# Shaping a nanobody against a cold-shock protein

Target, a cold-shock protein: MATGTVKWFNATKGFGFIQPDAGGADVFVHISAVERAGLRSLADGQKVSYEVEQDRRTGKSSAGNLQAI

Starting design, a nanobody: QVQLVETGGGLVQAGGSLRLSCAASGRSISRYLMAWFRQAPGTEREFVALIRKGGSTNYADSVKGRFVISRDNDKNMAYLQMNSLKSEDTAIYYCGAAEYDYSGAATHDEVIDYWGQGTQVTVSS

Structure prediction before any mutation:
């Protein structure tokens, strides 16, 4: 489990980024992960917990298992 | 808006090399992260390489050590040097530009704001 702050989220484009509390690269979050969490959207500055899901073949990482905190 | 046009694709024998070019017009590429993606028939478009505004790069594992992305902001060009080509590299290659200077190892295609039309690379055995 990781925690971070929503850097920005664009519901029209369907994605945004989370700045991890632990530092490092911003984490991509797709609107489908937001919807699976039961959230309508994310706001800039919103605190969240999440899991980093990495596709090892492509190196892409994204946030899953989101929760507002 | 920026318009991107890829050139340099073609037929090449396995083990050979090609250099793809991405010519930008309308705005300076100094404003963008530049990336290459590729898509083979029946597959999803996959990340190949990116070069950030500051010049740092990342590559897909499948091309690391064989491909080199570069940019020339003065000429408004991005390039993909492809060496030691394999049949698995056969695909349409797309140049992309993103306003968001993504800091991760590989970028998602949703992050790309502007796409070129693609150029075919065919590697024969």
């Amino acid at each position: 489990m990781a925690t971070g702050t929503v850097k920005w989220f664009n519901a029209t484009k369907g994605f945004g980024f989370i700045q991890p509390d632990a530092g490092g690269a911003d984490v991509f979050v797709h609107i489908s992960a937001v919807e699976r969490a039961g959230l309508r959207s994310l706001a800039d500055g919103q605190k969240v917990s999440y899991e980093v899901e990495q596709d090892r073949r492509t190196g892409k990482s994204s946030a899953g298992n989101l929760q507002a905190i | 808006q920026v318009q991107l046009v890829e050139t340099g694709g073609g037929l090449v024998q396995a083990g050979g090399s090609l250099r793809l070019s991405c010519a930008a017009s309308g705005r300076s590429i100094s404003r963008y992260l530049m990336a290459w993606f590729r898509q083979a028939p029946g597959t999803e478009r996959e990340f190949v390489a990116l070069i950030r505004k500051g010049g740092s790069t990342n590559y897909a594992d499948s091309v690391k050590g064989r491909f080199v992305i570069s940019r020339d902001n003065d000429k408004n060009m991005a390039y993909l040097q492809m060496n030691s080509l394999k049949s698995e590299d056969t695909a349409i290659y797309y140049c992309g530009a993103a306003e968001y200077d993504y800091s991760g190892a590989a970028t998602h295609d949703e992050v790309i704001d502007y796409w070129g039309q693609g150029t075919q690379v065919t590697v024969s055995s």

The site was built from the target's strands, which carried the aromatic residues W8, F15, F17 and F28 along with G59, K60 and S61, and from loops bearing K13, A25 and D26. The starting binder met it through its CDR3 loop. Numbering runs sequentially along each chain rather than by an antibody scheme.

None of these binders was made or tested, and every structure and binding effect is a prediction. Each step changed the working design, the best one up to that point.

## Step 1: A105M, T107I, H108Y

With these changes, the binder was predicted to bind worse. Its H108 had packed against target F28 and K60 and hydrogen-bonded to the backbone of S61. Tyrosine kept the packing but lost the bond, a plausible cost, and binder E110 slipped off F28. Positions 105 and 107 made little or no contact either way. The starting design stayed.

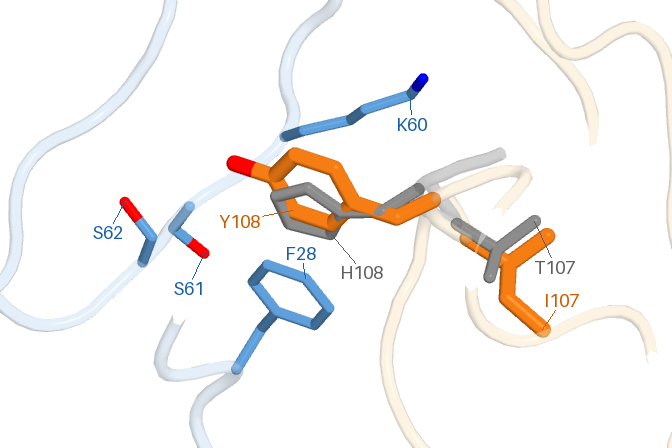
H108Y and T107I near target F28, K60 and S61, with old side chains gray, new ones orange and target residues blue. Dashes in these pictures mark polar contacts in a single prediction; the text follows the consensus of the predictions, so the two can differ.

## Step 2: R31K, S103D, A106V

Predicted binding improved, and this became the working design. Binder V106 reached target G59 as well as K60, so its larger nonpolar side chain may have helped. D103 kept serine's contact with target A25 and hydrogen bond to the D26 backbone, although it brought a negative charge near that acidic residue. Position 31, in CDR1, made no steady contact.

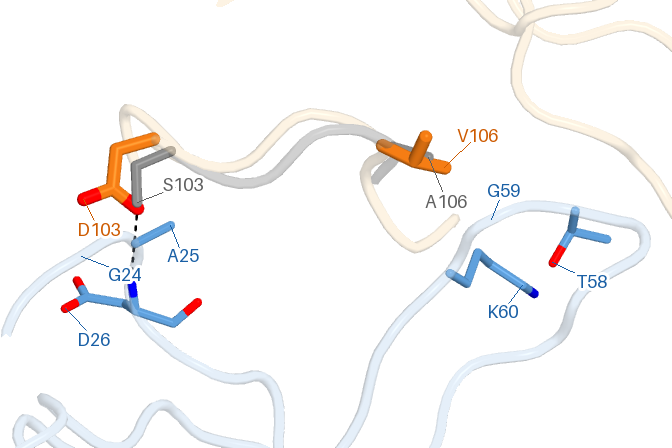
S103D and A106V beside target A25, D26, G59 and K60.

## Step 3: Y100E, E110T

The variant was far less likely to bind, by the model, and was dropped. Binder Y100 had rested on target W8 and F17 and hydrogen-bonded to D26, while E110 had lain against F15 and F28. No reliable pose emerged, but removing a ring and shortening a side chain could both have uncovered the aromatic surface.

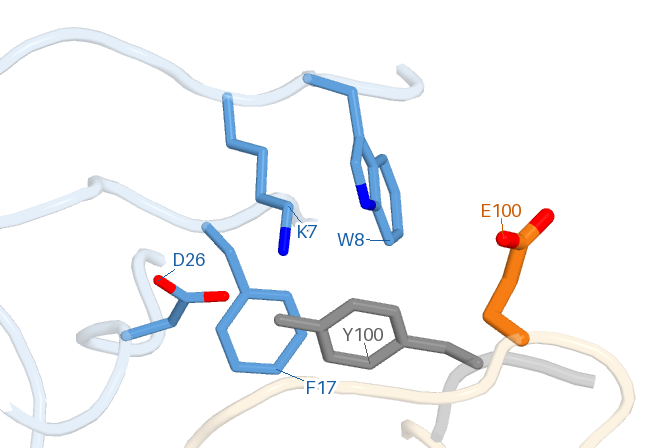
Y100E with target W8, F17 and D26.

## Step 4: D103T, H108I

This pair was expected to give a much weaker binder and was not kept. Both old residues had hydrogen-bonded to the target backbone, D103 at D26 and H108 at S61. Isoleucine cannot make such a side-chain bond, though the pose was too uncertain to show what was lost.

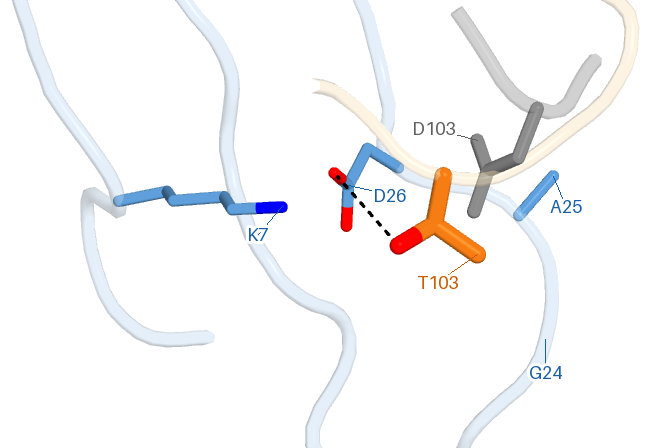
D103T near target G24, A25 and D26.

## Step 5: Y102W, D113N

Predicted binding fell sharply, so the working design stood. Tryptophan packed on target F17 as tyrosine had. Neutral N113, however, gave up the binder's salt bridge to target K13, the likeliest cost. Binder V111 also gained contact with F15, while V106 lost G59.

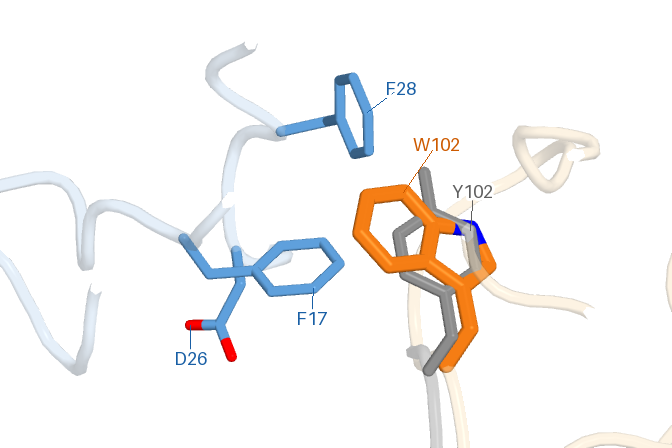
Y102W beside target F17, D26 and F28.

## Step 6: Y100R, V106H

The model made this variant much less likely to bind, and it was set aside. Arginine replaced the ring on target W8 and F17 with a flexible, charged chain, and histidine put a bulkier polar group where valine had met G59 and K60. Neither could be placed with confidence.

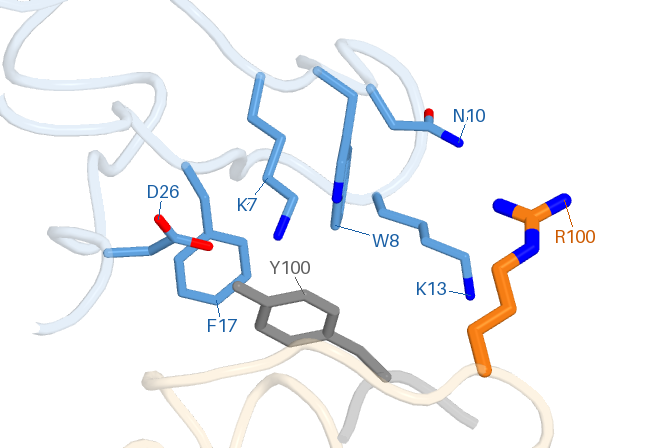
Y100R among target W8, K13, F17 and D26.

## Step 7: Y100F, D113Y

These changes were predicted to make binding far worse and were discarded. Phenylalanine lacks the hydroxyl with which binder Y100 could bond to target D26, and tyrosine lacks the charge that had paired D113 with K13. Without a dependable pose, either loss remained a possible cause.

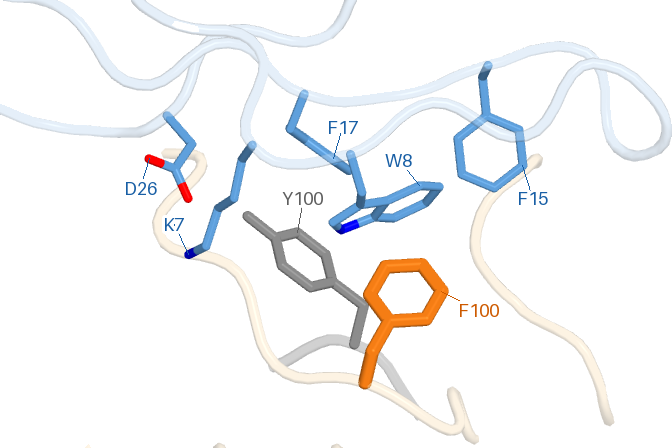
Y100F with target W8, F17 and D26.

## Step 8: Y102F, D103F, D113S

A weaker binder was expected here, and the working design was retained. Binder F102 still met target F17, and F103 lay against G24 and A25, bonding to D26 through its own backbone. S113 only grazed K13, with no salt bridge. Binder Y100 also traded F17 and D26 for target N10, so the cost may have been spread along the loop.

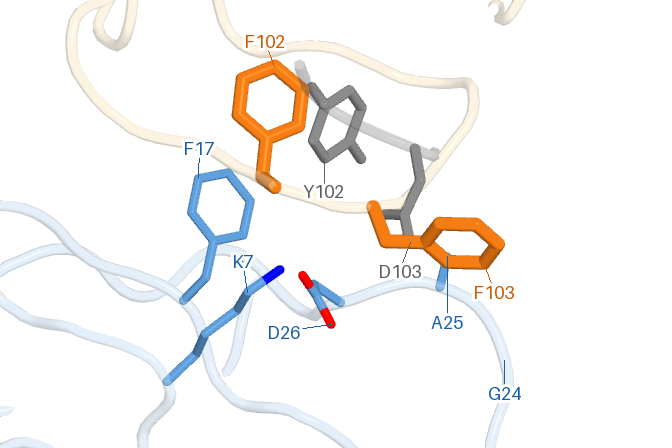
D103F and Y102F near target F17, G24, A25 and D26.

## Step 9: D103T, V106T, H108F

Predicted binding was greatly reduced, and nothing was carried forward. Threonine replaced aspartate beside target D26 and made position 106 more polar beside G59 and K60. Phenylalanine kept a ring at 108 but had no nitrogen to bond with S61. The unsettled pose could not separate these effects.

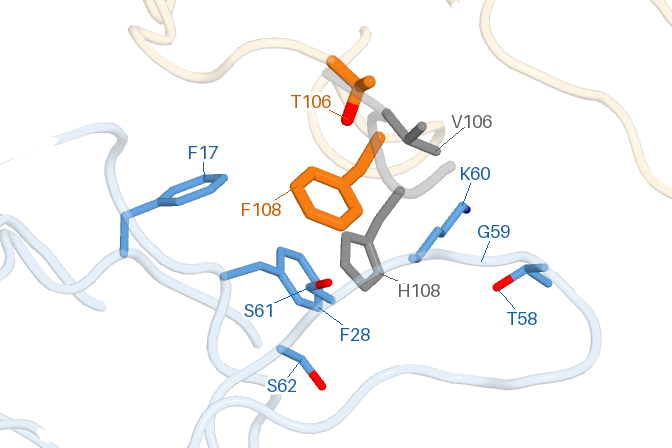
H108F and V106T near target F28, G59, K60 and S61.

## Step 10: D103S, A105G

This variant was predicted to bind worse and was dropped. Binder S103 only brushed target A25 and D26, losing aspartate's packing and hydrogen bond. Yet serine had made both in the starting design. Glycine at 105, which had no steady target contact, may have loosened the loop.

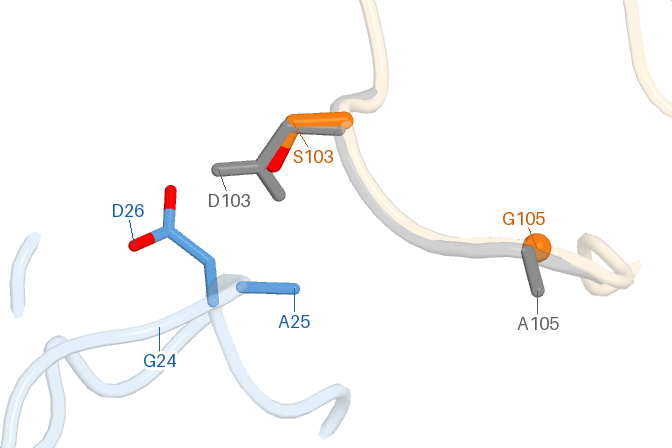
D103S and A105G with target G24, A25 and D26.

## Step 11: Y100F, Y102W

By the model, the result was far less likely to bind, leaving the working design in place. Binder F100 kept target W8 but exchanged F17 and the D26 hydrogen bond for contact with K13. W102 stayed on F17, but the pose shifted, taking D103 off A25 and V106 off G59. The missing hydroxyl, the larger ring or both may have displaced the loop.

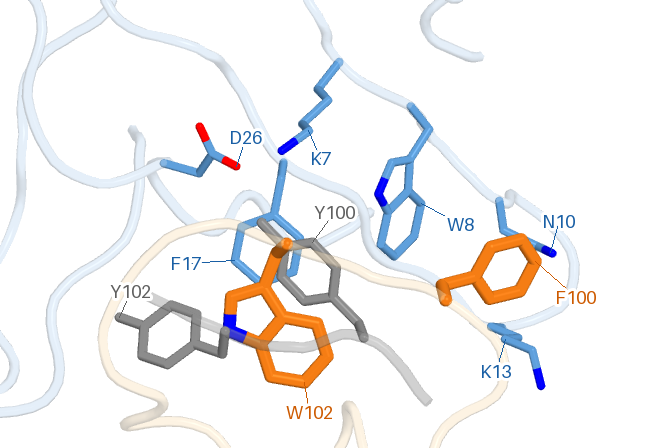
Y100F and Y102W among target W8, K13, F17 and D26.

## Step 12: G54S, T107L

The new binder was expected to be stronger and became the working design. Position 54, in CDR2, had no steady target contact before or after, and L107 merely skimmed target K60, as threonine had. The contacts did not explain the gain.

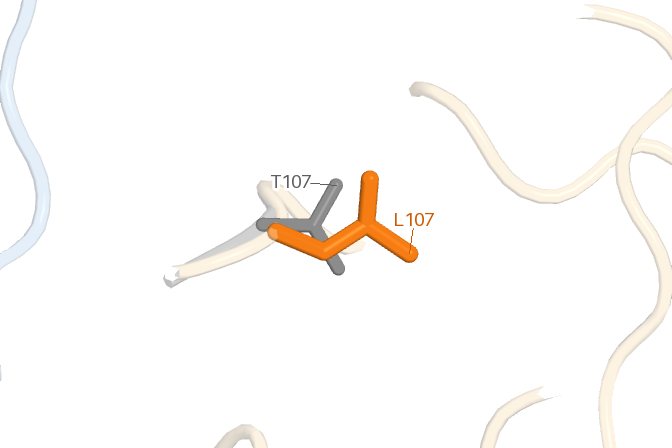
T107L, with no target residue close enough to be drawn.

## Step 13: L107P, H108Q, E110P

Binding was predicted to be much worse, and the changes were discarded. Glutamine removed the histidine ring from target F28 and K60, and proline replaced the glutamate on F15 and F28. No trustworthy pose was found. Two prolines, which restrict the backbone, may have distorted this stretch of CDR3.

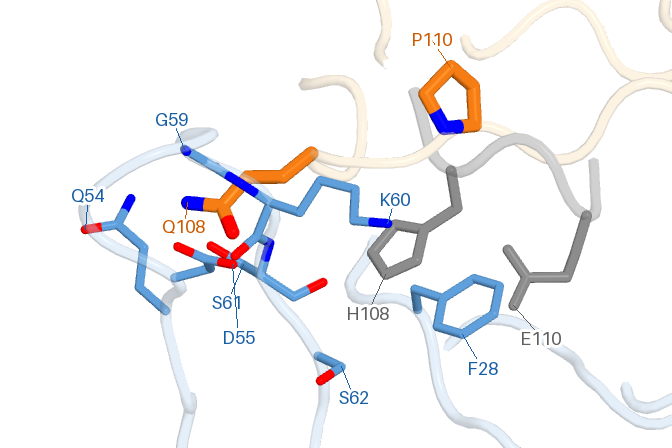
H108Q and E110P, laid onto the earlier design's pose, near target F28, K60 and S61.

## Step 14: D103N, I112V

This design was more likely to bind, by the model, and both changes were kept. Binder N103 retained target A25 and the hydrogen bond to the D26 backbone, and both it and Y102 now packed on D26. Asparagine has aspartate's shape without its charge, so relief of repulsion was a reasonable explanation. Position 112 made no steady contact, though an indirect effect could not be excluded.

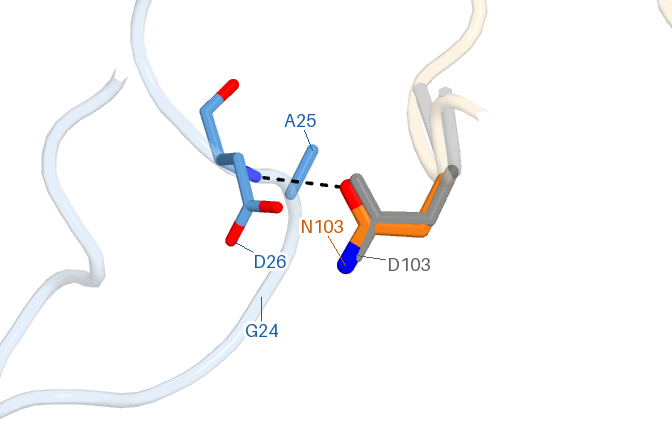
D103N beside target G24, A25 and D26.

## Step 15: Y100E, V106P

Predicted binding dropped steeply, and the working design was unchanged. Binder E100 kept target W8 and formed a salt bridge with K13, but lost F17 and D26. P106 held only K60, and N103 lost its packing on A25 and D26. The new charge pair apparently could not offset these losses.

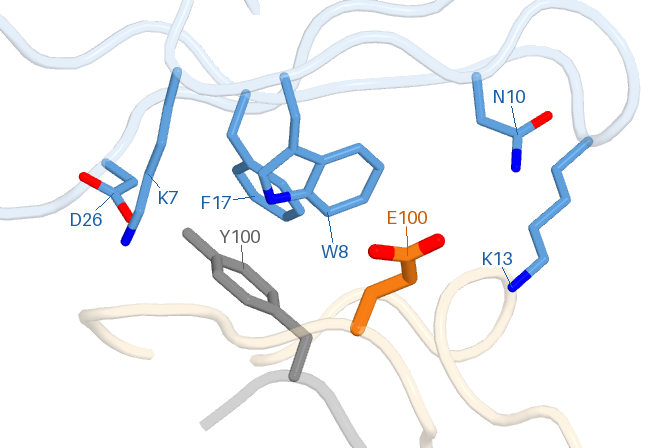
Y100E among target W8, K13, F17 and D26.

## Step 16: N103T, H108F, V111I

The variant was expected to be a far weaker binder and was not adopted. Binder T103 kept its hydrogen bond but, along with Y102, stopped packing on target D26. F108 retained F28 and K60 without the S61 bond. V111 had by now touched F15, F17 and F28, whereas I111 reached only F17, suggesting that a larger side chain fitted poorly.

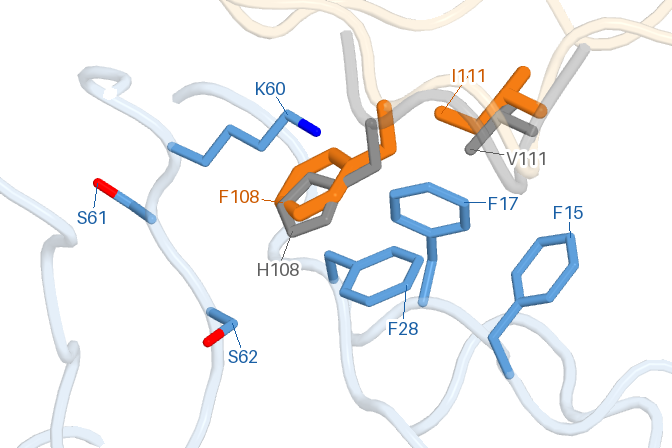
H108F and V111I near target F15, F17, F28 and S61.

## Step 17: V106T, V111R

The model predicted much worse binding, so both valines stayed. Threonine added a hydroxyl beside target G59 and K60, and arginine put a long, charged chain where valine had nestled among three target phenylalanines. A mismatch there seemed likely, but no firm pose confirmed it.

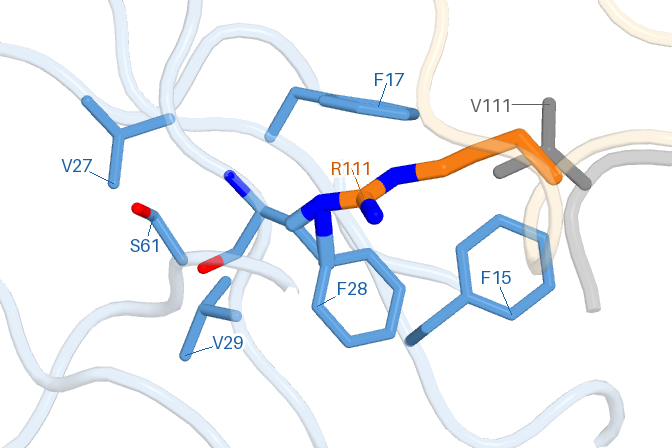
V111R with target F15, F17 and F28.

## Step 18: Y100G, G104S

Predicted binding was sharply reduced, and the variant was dropped. Glycine gave up all of binder Y100's contacts with target W8, F17 and D26, probably the main cost. S104 touched F17, A25 and D26 only lightly. Binder Y102 moved onto W8 and away from D26, while N103 lost A25.

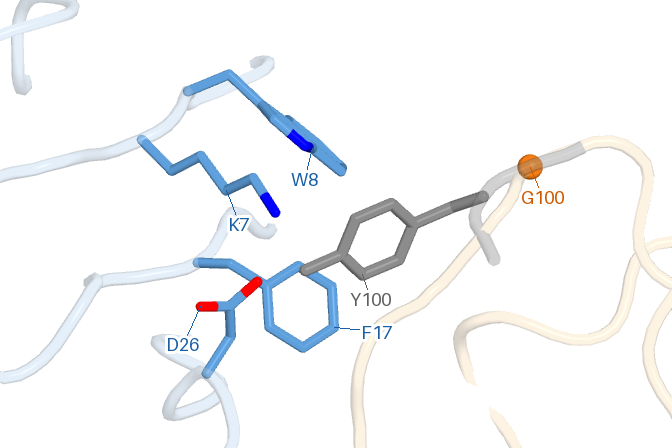
Y100G with target W8, F17 and D26.

## The resulting design

The best design came from step 14 and differed from the start by R31K, G54S, S103N, A106V, T107L and I112V. It was predicted to bind far better than the start, with a confidently modelled interface.

Final sequence: QVQLVETGGGLVQAGGSLRLSCAASGRSISKYLMAWFRQAPGTEREFVALIRKSGSTNYADSVKGRFVISRDNDKNMAYLQMNSLKSEDTAIYYCGAAEYDYNGAVLHDEVVDYWGQGTQVTVSS

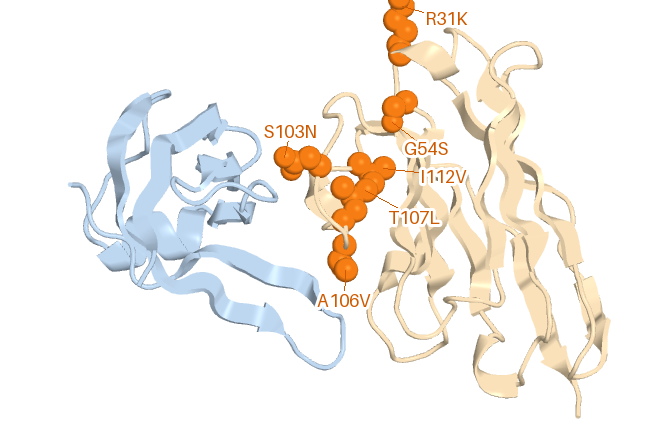
The final complex, with the target pale blue, the binder pale orange and side chains that differ from the start as orange spheres.

## What this target wants

The predictions favored a CDR3 that covered the target's aromatic surface and made polar contacts around it. Because changes always came in groups, each single-position preference is an inference.

On the aromatic surface, they favored binder Y100, with its ring on W8 and F17 and its hydrogen bond to D26, and Y102 on F17 and D26. Compact V111 suited F15, F17 and F28, with E110 alongside on F15 and F28. At the edges, they favored a neutral hydrogen-bonding asparagine at 103 beside D26, nonpolar V106 against G59 and K60, and acidic D113 opposite K13. H108 offered both a ring for F28 and K60 and a hydrogen bond to the S61 backbone.

The predictions argued against replacing Y100 or H108, even with other aromatics, and against removing the charge at 113. They also disfavored enlarging positions 102 or 111, placing polar residues at 106, and introducing prolines into this part of the loop.